User: What is the target, and where does the binder sit on it?

Model: It is a WGR domain-containing protein from Streptomyces, possibly just one domain of it. The binder, an antibody Fv, is modelled against a site formed by strands, helices and a few loop residues.

User: Here is the target sequence: MKLLVEIEGQTHPLNRVFWVRYAPSGCAVGSLMGEHAASPEQAHKEFTSRQRDRERELRQGYRHELVTKEQWQTTVRPCFTGNCEHAAAA

And the starting Fv: VH: EVQLVQSGAEVKKPGSSVKVSCKASGGIFENYAISWVRQAPGQGLEWMGVIIYIFDFTNYAQKFQGRVTITADESTSTAYMELSSLRSEDTAVYYCARRKAKMIDKLVIDYWGQGTLVTVSS VL: NFMLTQPHSVSESPGKTVTISCTRSSGSIGSNDVQWYQQRPGSAPTTVIYDNSKRFSGVPDRFSGSIDSSSNSASLTISGLKTEDEADYYCQSYDSRGMIMVFGGGTKLTVL

Modelled complex:
Amino acid sequence: MKLLVEIEGQTHPLNRVFWVRYAPSGCAVGSLMGEHAASPEQAHKEFTSRQRDRERELRQGYRHELVTKEQWQTTVRPCFTGNCEHAAAA
Amino acid sequence: EVQLVQSGAEVKKPGSSVKVSCKASGGIFENYAISWVRQAPGQGLEWMGVIIYIFDFTNYAQKFQGRVTITADESTSTAYMELSSLRSEDTAVYYCARRKAKMIDKLVIDYWGQGTLVTVSS
Amino acid sequence: NFMLTQPHSVSESPGKTVTISCTRSSGSIGSNDVQWYQQRPGSAPTTVIYDNSKRFSGVPDRFSGSIDSSSNSASLTISGLKTEDEADYYCQSYDSRGMIMVFGGGTKLTVL
């Protein structure tokens, strides 16, 4: 049995979605297979292990969001290939 | 135990192409990233590119962009690296290497293939 | 992106301790984990250290890794040197943007 999550009104198993870490600029700077976290807070812990650093990152505007595979390919991939229009991550 | 088994050595002429295979054992192929790294005689390690099957993602070192193609066949747990327009300076040992694909942005290697010697000579 | 610079060679006597450095040219050494690989002549590399300081399975505890923010470098330390430690050693890190691996130039360790 797999955990389920809702994205844009549709239900997905966590192993078919991806957590994306966004810098304050909006640029995707990290991506984690969905099954490794059940919440944005758990995903944040996977990327940043120290609580002080996580608190600072939240104040700076880092976000952690689930996306589908299609969303990853269309909106996230450009950031990892250098083809995005975002400012350089801080 | 994980093993990465590569295809045998090849001798190629300048201008041709080579395709090296890398068969992974001991796990679900889709949960791994496969990188290709080469080493010319007497030289250091040089990263060529990566495929991460579960993300449908490939990325290549700029030096090889346009000449290298990395693919995978999930049904046979095999990754491939094809290098075209070969030159004598492409003579090297070519390694495949893997890690678990937990995070796309962590390029760490846990296991290496045995290497494939590609010799480019006229 | 950044470069990783290693000494070309180091040497030391059996039983002694050697440290191989790996200096990052730009950005913080702490931003991306550092790995170390050992390559004996004629063989494929094997992983020795990952995530800055963790030993890979089967690696003796006389191998250790560390990072130092003040010099912006990583280090591989081998104590109790043995003749079988004679090999090339490569540090490696990564740049999450663009999914690029970065290798140091390698260090030849000679055990005299």

How should I read the comparisons?

Model: Every structure and outcome is computed rather than measured, with effects judged by comparing predicted interfaces. Binder residues are marked VH or VL, and numbering runs sequentially along each chain, without an antibody scheme.

User: True or false: VL p.Arg97Trp would cost the binder some of its binding.

Model: False; binding is predicted to be retained. In CDR-L3, arginine only grazes the target around Cys79, Gly82 and the C-terminal alanines. Tryptophan rests against target Gly82, to no clear advantage, so the starting design stays.

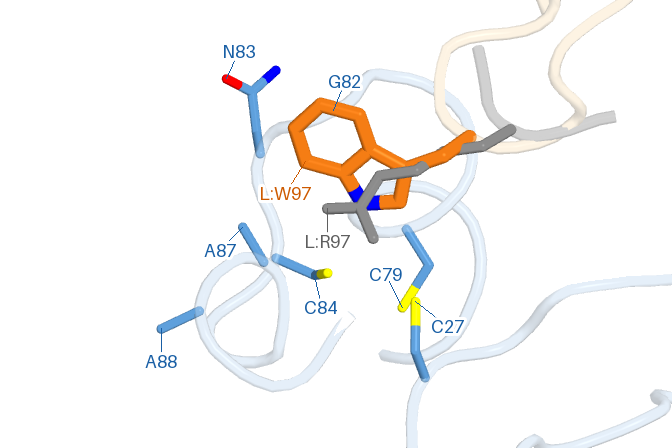
VL p.Arg97Trp, with the old side chain gray, the new one orange, and target residues including Cys79, Gly82 and Cys84 blue. In every panel, a dashed line is a polar contact in that particular model; a bond that most other predictions lack is treated as absent in the text.

User: Suppose VH p.Met103Tyr were present. Would this become a poorer binder?

Model: No, a far better one, by prediction. Methionine at this CDR-H3 position lies against target Leu32, Glu46 and Phe47. Tyrosine keeps the Leu32 and Phe47 contacts and hydrogen bonds to both the side chain and backbone of Glu46. A ring bearing a hydroxyl seems to suit this partly greasy, partly polar patch. This becomes the best design so far.

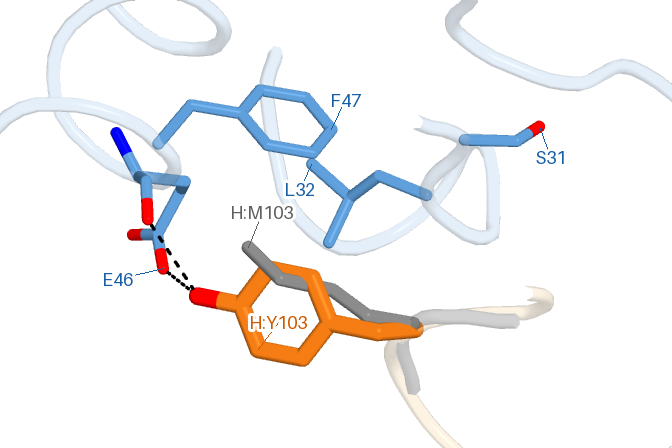
VH p.Met103Tyr beside target Ser31, Leu32, Glu46 and Phe47.

User: Is the VH p.Lys102Tyr design worse at binding than the best design so far?

Model: Yes, it is predicted to be far worse. The lysine touches target Leu32 and His36, bonds backbone to backbone with Met33, and forms a salt bridge with Glu46. Tyrosine keeps the Met33 bond and His36 contact but loses the rest, and VH Asp105 leaves target Phe80, although VH Phe57 reaches it. The missing positive charge is a likely cause. Lysine stays.

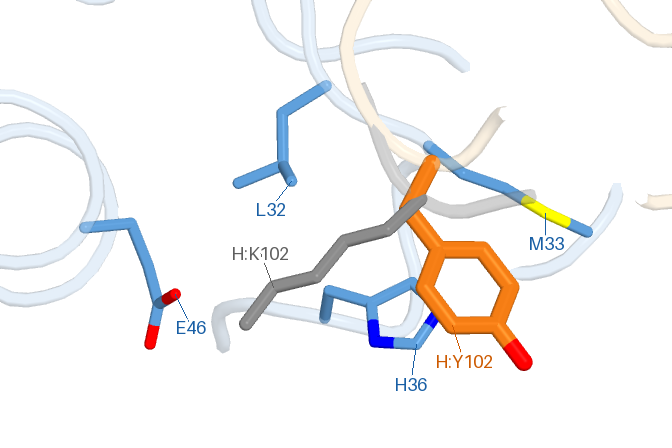
VH p.Lys102Tyr with target Leu32, Met33, His36 and Glu46.

User: Might VH p.Asp105Arg be expected to bind more poorly?

Model: Yes, much poorer binding is expected. This CDR-H3 aspartate sits against target Gly30 and Phe80 and hydrogen bonds to the backbone of Ser31. Arginine trades all that for contact with Val29. Elsewhere, backbone bonds from VH Lys102 to target Met33 and from VL Gly98 to target Phe80 disappear, and VH Tyr103 leaves target Leu32. VH Phe57 and VH Ile104 pick up Phe80, but the long, oppositely charged side chain appears to unsettle the fit. The swap is dropped.

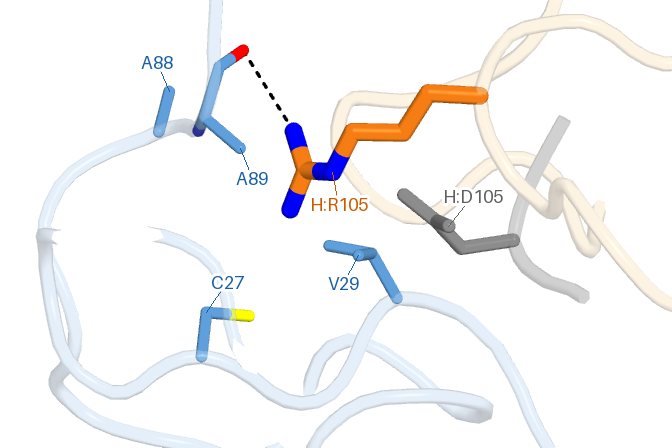
VH p.Asp105Arg, with the old binder overlaid on the new pose, near target Cys27, Val29, Ala88 and Ala89.

User: Is binding preserved, improved or reduced following VH p.Lys102Thr?

Model: Greatly reduced, in the prediction. Threonine keeps only the contact with target His36, giving up Leu32, the Met33 backbone bond and the Glu46 salt bridge. It is probably too short, as well as uncharged, to stand in for lysine, which is kept.

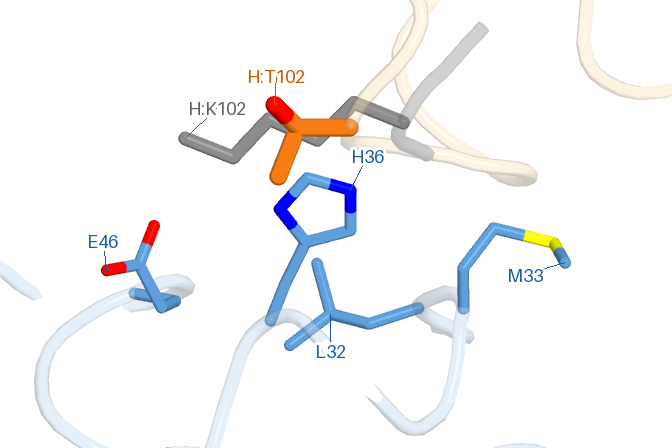
VH p.Lys102Thr alongside target Leu32, Met33, His36 and Glu46.

User: In the model, does VH p.Lys102Asn tighten or loosen the complex?

Model: It loosens the modelled complex. Asparagine touches target Met33 and His36 and hydrogen bonds to His36, which may be why it costs less than tyrosine or threonine. However, the Met33 backbone bond goes, and VH Asp105 loses target Ser31 and Phe80 while VH Ile104 gains Phe80. All three replacements lack the Glu46 salt bridge and Leu32 contact, suggesting that lysine's charge and reach matter. It stays.

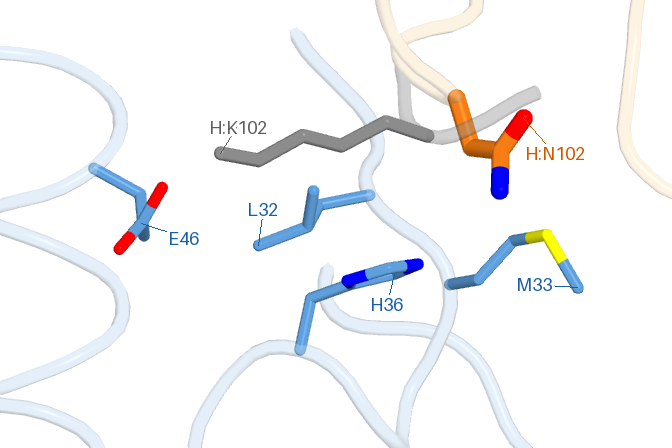
VH p.Lys102Asn among target Leu32, Met33, His36 and Glu46.

User: True or false: VH p.Ile54Gly would cost some binding.

Model: True, a loss is predicted. This CDR-H2 isoleucine covers target Phe18 and Met33, while its backbone hydrogen bonds to Lys69. Glycine keeps that bond but has no side chain for the hydrophobic pair. A new contact between VH Asn31 and target Met33 apparently cannot compensate, and isoleucine is retained.

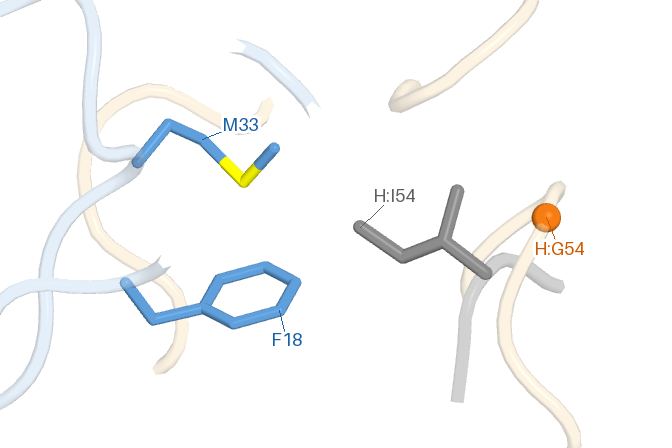
VH p.Ile54Gly next to target Phe18 and Met33.

User: Suppose VH p.Tyr103Asn were present. Would the binder be poorer?

Model: Yes, it is expected to be poorer. Tyrosine leans on target Leu32 and Phe47 and hydrogen bonds to Glu46, whereas asparagine only skims these residues and Ser31. A polar group seems insufficient without the size to fill the space. Tyrosine carries on.

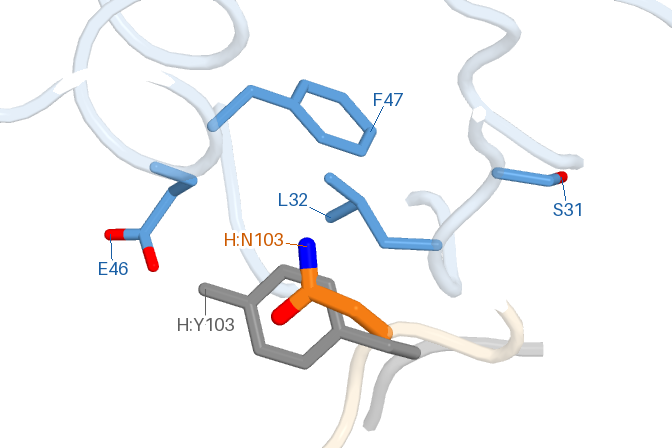
VH p.Tyr103Asn with target Ser31, Leu32, Glu46 and Phe47.

User: Is the VH p.Phe57Ile design worse at binding than the best design so far?

Model: Yes, far worse, as computed. Phenylalanine in CDR-H2 spans target Trp72, Arg77 and Thr81 on the helical part of the site. Isoleucine reaches only Trp72, and the backbone of VH Phe55 loses its hydrogen bond to target Gln73. Both side chains are hydrophobic, so the broad, flat ring is probably what counts. The swap is set aside.

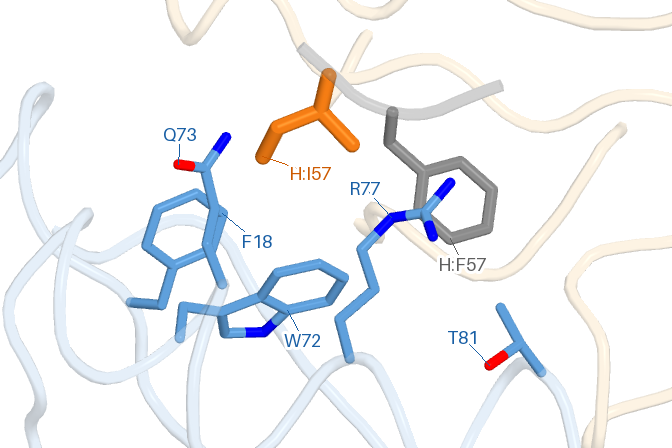
VH p.Phe57Ile near target Trp72, Gln73, Arg77 and Thr81.

User: Might VH p.Ile54Trp be expected to bind more poorly?

Model: Yes, poorer binding is expected. Tryptophan still meets target Phe18 and adds Arg16, but loses isoleucine's Met33 contact and backbone bond to Lys69. Since glycine also falls short, the position seems to prefer a medium-sized hydrophobic side chain. Isoleucine remains.

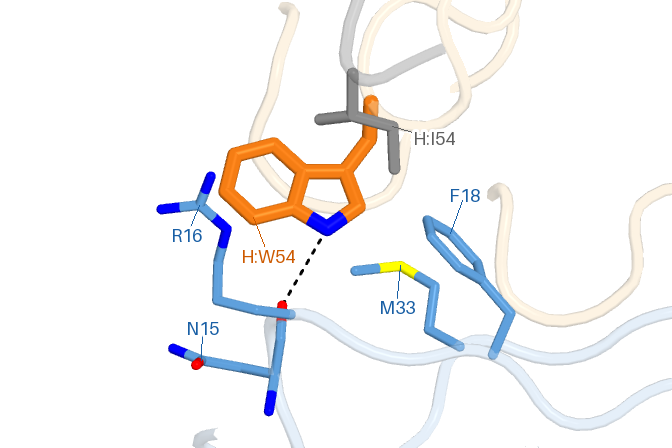
VH p.Ile54Trp beside target Asn15, Arg16, Phe18 and Met33.

User: Is binding preserved, improved or reduced following VH p.Phe55Val?

Model: Improved, according to the prediction. At this CDR-H2 position, both residues contact target Phe18 and Trp72 and make backbone hydrogen bonds to Gln73 and Arg77, so their own contacts do not explain the gain. Next door, VH Asp56 gains a hydrogen bond to target Gln73, perhaps because the smaller valine lets the loop settle differently. This is now the best design so far.

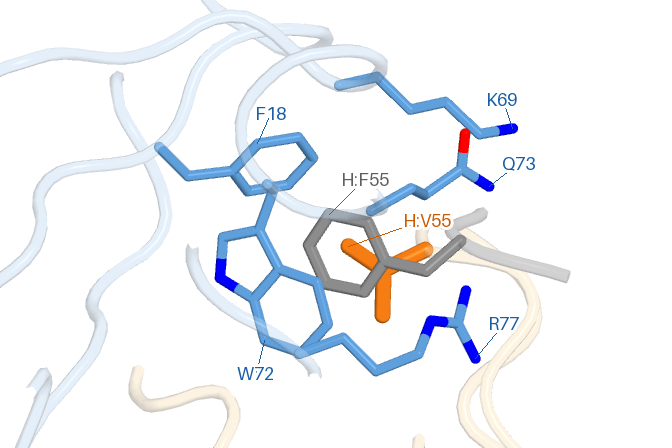
VH p.Phe55Val with target Phe18, Lys69, Trp72, Gln73 and Arg77.

User: In the model, does VH p.Ala101Ile tighten or loosen the complex?

Model: It tightens the modelled complex. Alanine in CDR-H3 hardly reaches target Met33, while isoleucine nestles against it. VH Ile104 gives up its own Met33 contact, but the larger side chain plausibly covers the nonpolar methionine better. The swap is carried forward.

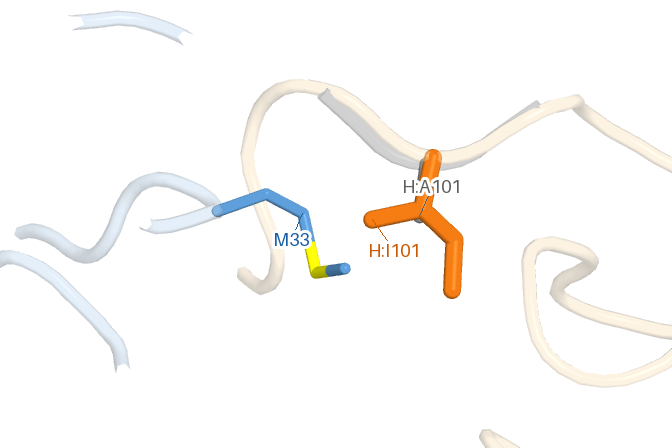
VH p.Ala101Ile next to target Met33.

User: True or false: VL p.Gly98Tyr would cost some binding.

Model: False; predicted binding is about the same. Glycine in CDR-L3 brushes target Phe80, and tyrosine lies against Gly82 instead. As with tryptophan at VL position 97, a ring on Gly82 seems to add little. Glycine stays.

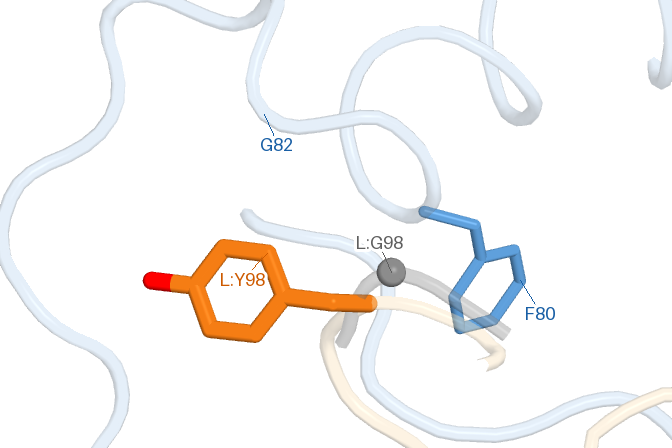
VL p.Gly98Tyr near target Phe80 and Gly82.

User: Suppose VH p.Glu30Leu were present. Would this become a poorer binder?

Model: No, it is predicted to be about as good as before. Neither residue makes a lasting target contact from this CDR-H1 position, which probably explains why removing the charge matters so little. The swap is not kept.

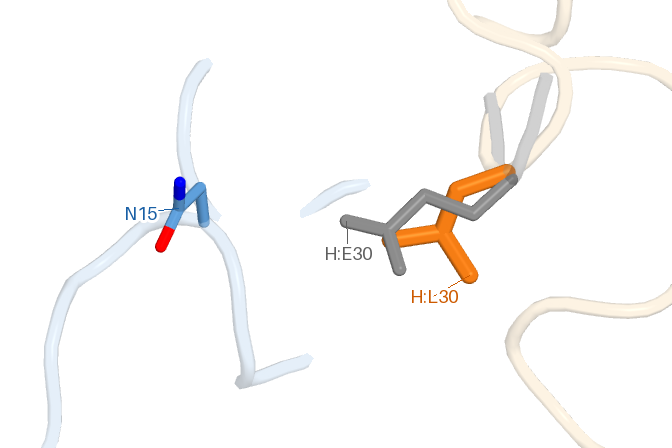
VH p.Glu30Leu shown with target Asn15.

User: Is the VH p.Ile101Ser design worse at binding than the best design so far?

Model: Yes, worse in the prediction. Where isoleucine presses on target Met33, the small, polar serine scarcely meets it, and VH Ile54 loses its Met33 contact too. Alanine and serine both trail isoleucine, which points to a need for nonpolar bulk here. Isoleucine stays.

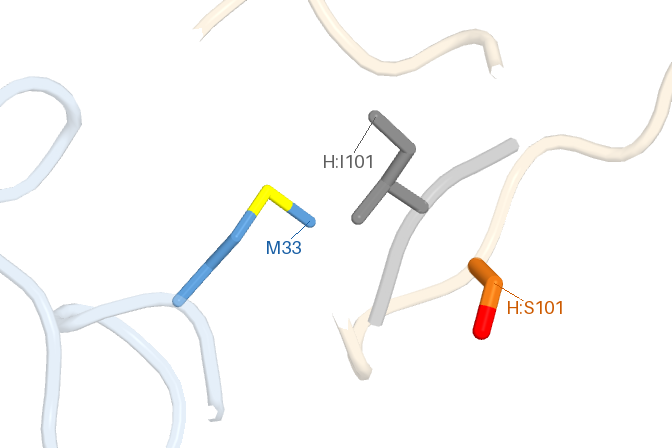
VH p.Ile101Ser beside target Met33.

User: Which design ranks best overall?

Model: The one combining VH p.Phe55Val, VH p.Ala101Ile and VH p.Met103Tyr. It is predicted to bind far better than the start, and its interface is modelled with confidence.

Its sequence is: VH: EVQLVQSGAEVKKPGSSVKVSCKASGGIFENYAISWVRQAPGQGLEWMGVIIYIVDFTNYAQKFQGRVTITADESTSTAYMELSSLRSEDTAVYYCARRKIKYIDKLVIDYWGQGTLVTVSS VL: NFMLTQPHSVSESPGKTVTISCTRSSGSIGSNDVQWYQQRPGSAPTTVIYDNSKRFSGVPDRFSGSIDSSSNSASLTISGLKTEDEADYYCQSYDSRGMIMVFGGGTKLTVL

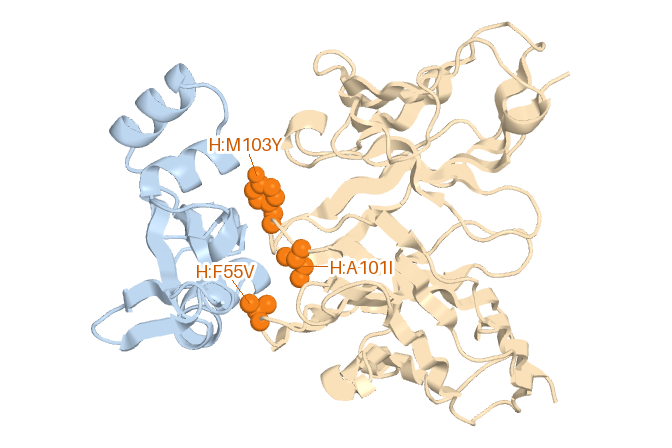
The whole final complex, with the target pale blue, the binder pale orange, and side chains that differ from the start as orange spheres.

User: What does this target want from a binder?

Model: The predictions favor an interface carried by CDR-H3 and CDR-H2. In CDR-H3, they favor hydrophobic VH Ile101 on target Met33, long, positive VH Lys102 paired with target Glu46, and aromatic VH Tyr103 against target Leu32 and Phe47 while hydrogen bonding to Glu46. VH Ile104 and VH Asp105 both hydrogen bond to the backbone of target Ser31, though no swap tests Ile104.

In CDR-H2, they favor medium-sized VH Ile54 over target Phe18 and Met33, compact VH Val55 against target Phe18 and Trp72, and the ring of VH Phe57 across target Trp72, Arg77 and Thr81.

In VH, they disfavor neutral replacements at 102, arginine at 105, small side chains at 101 or 103, either extreme of size at 54, and loss of the ring at 57. The swaps at VH 30, VL 97 and VL 98 make little predicted difference.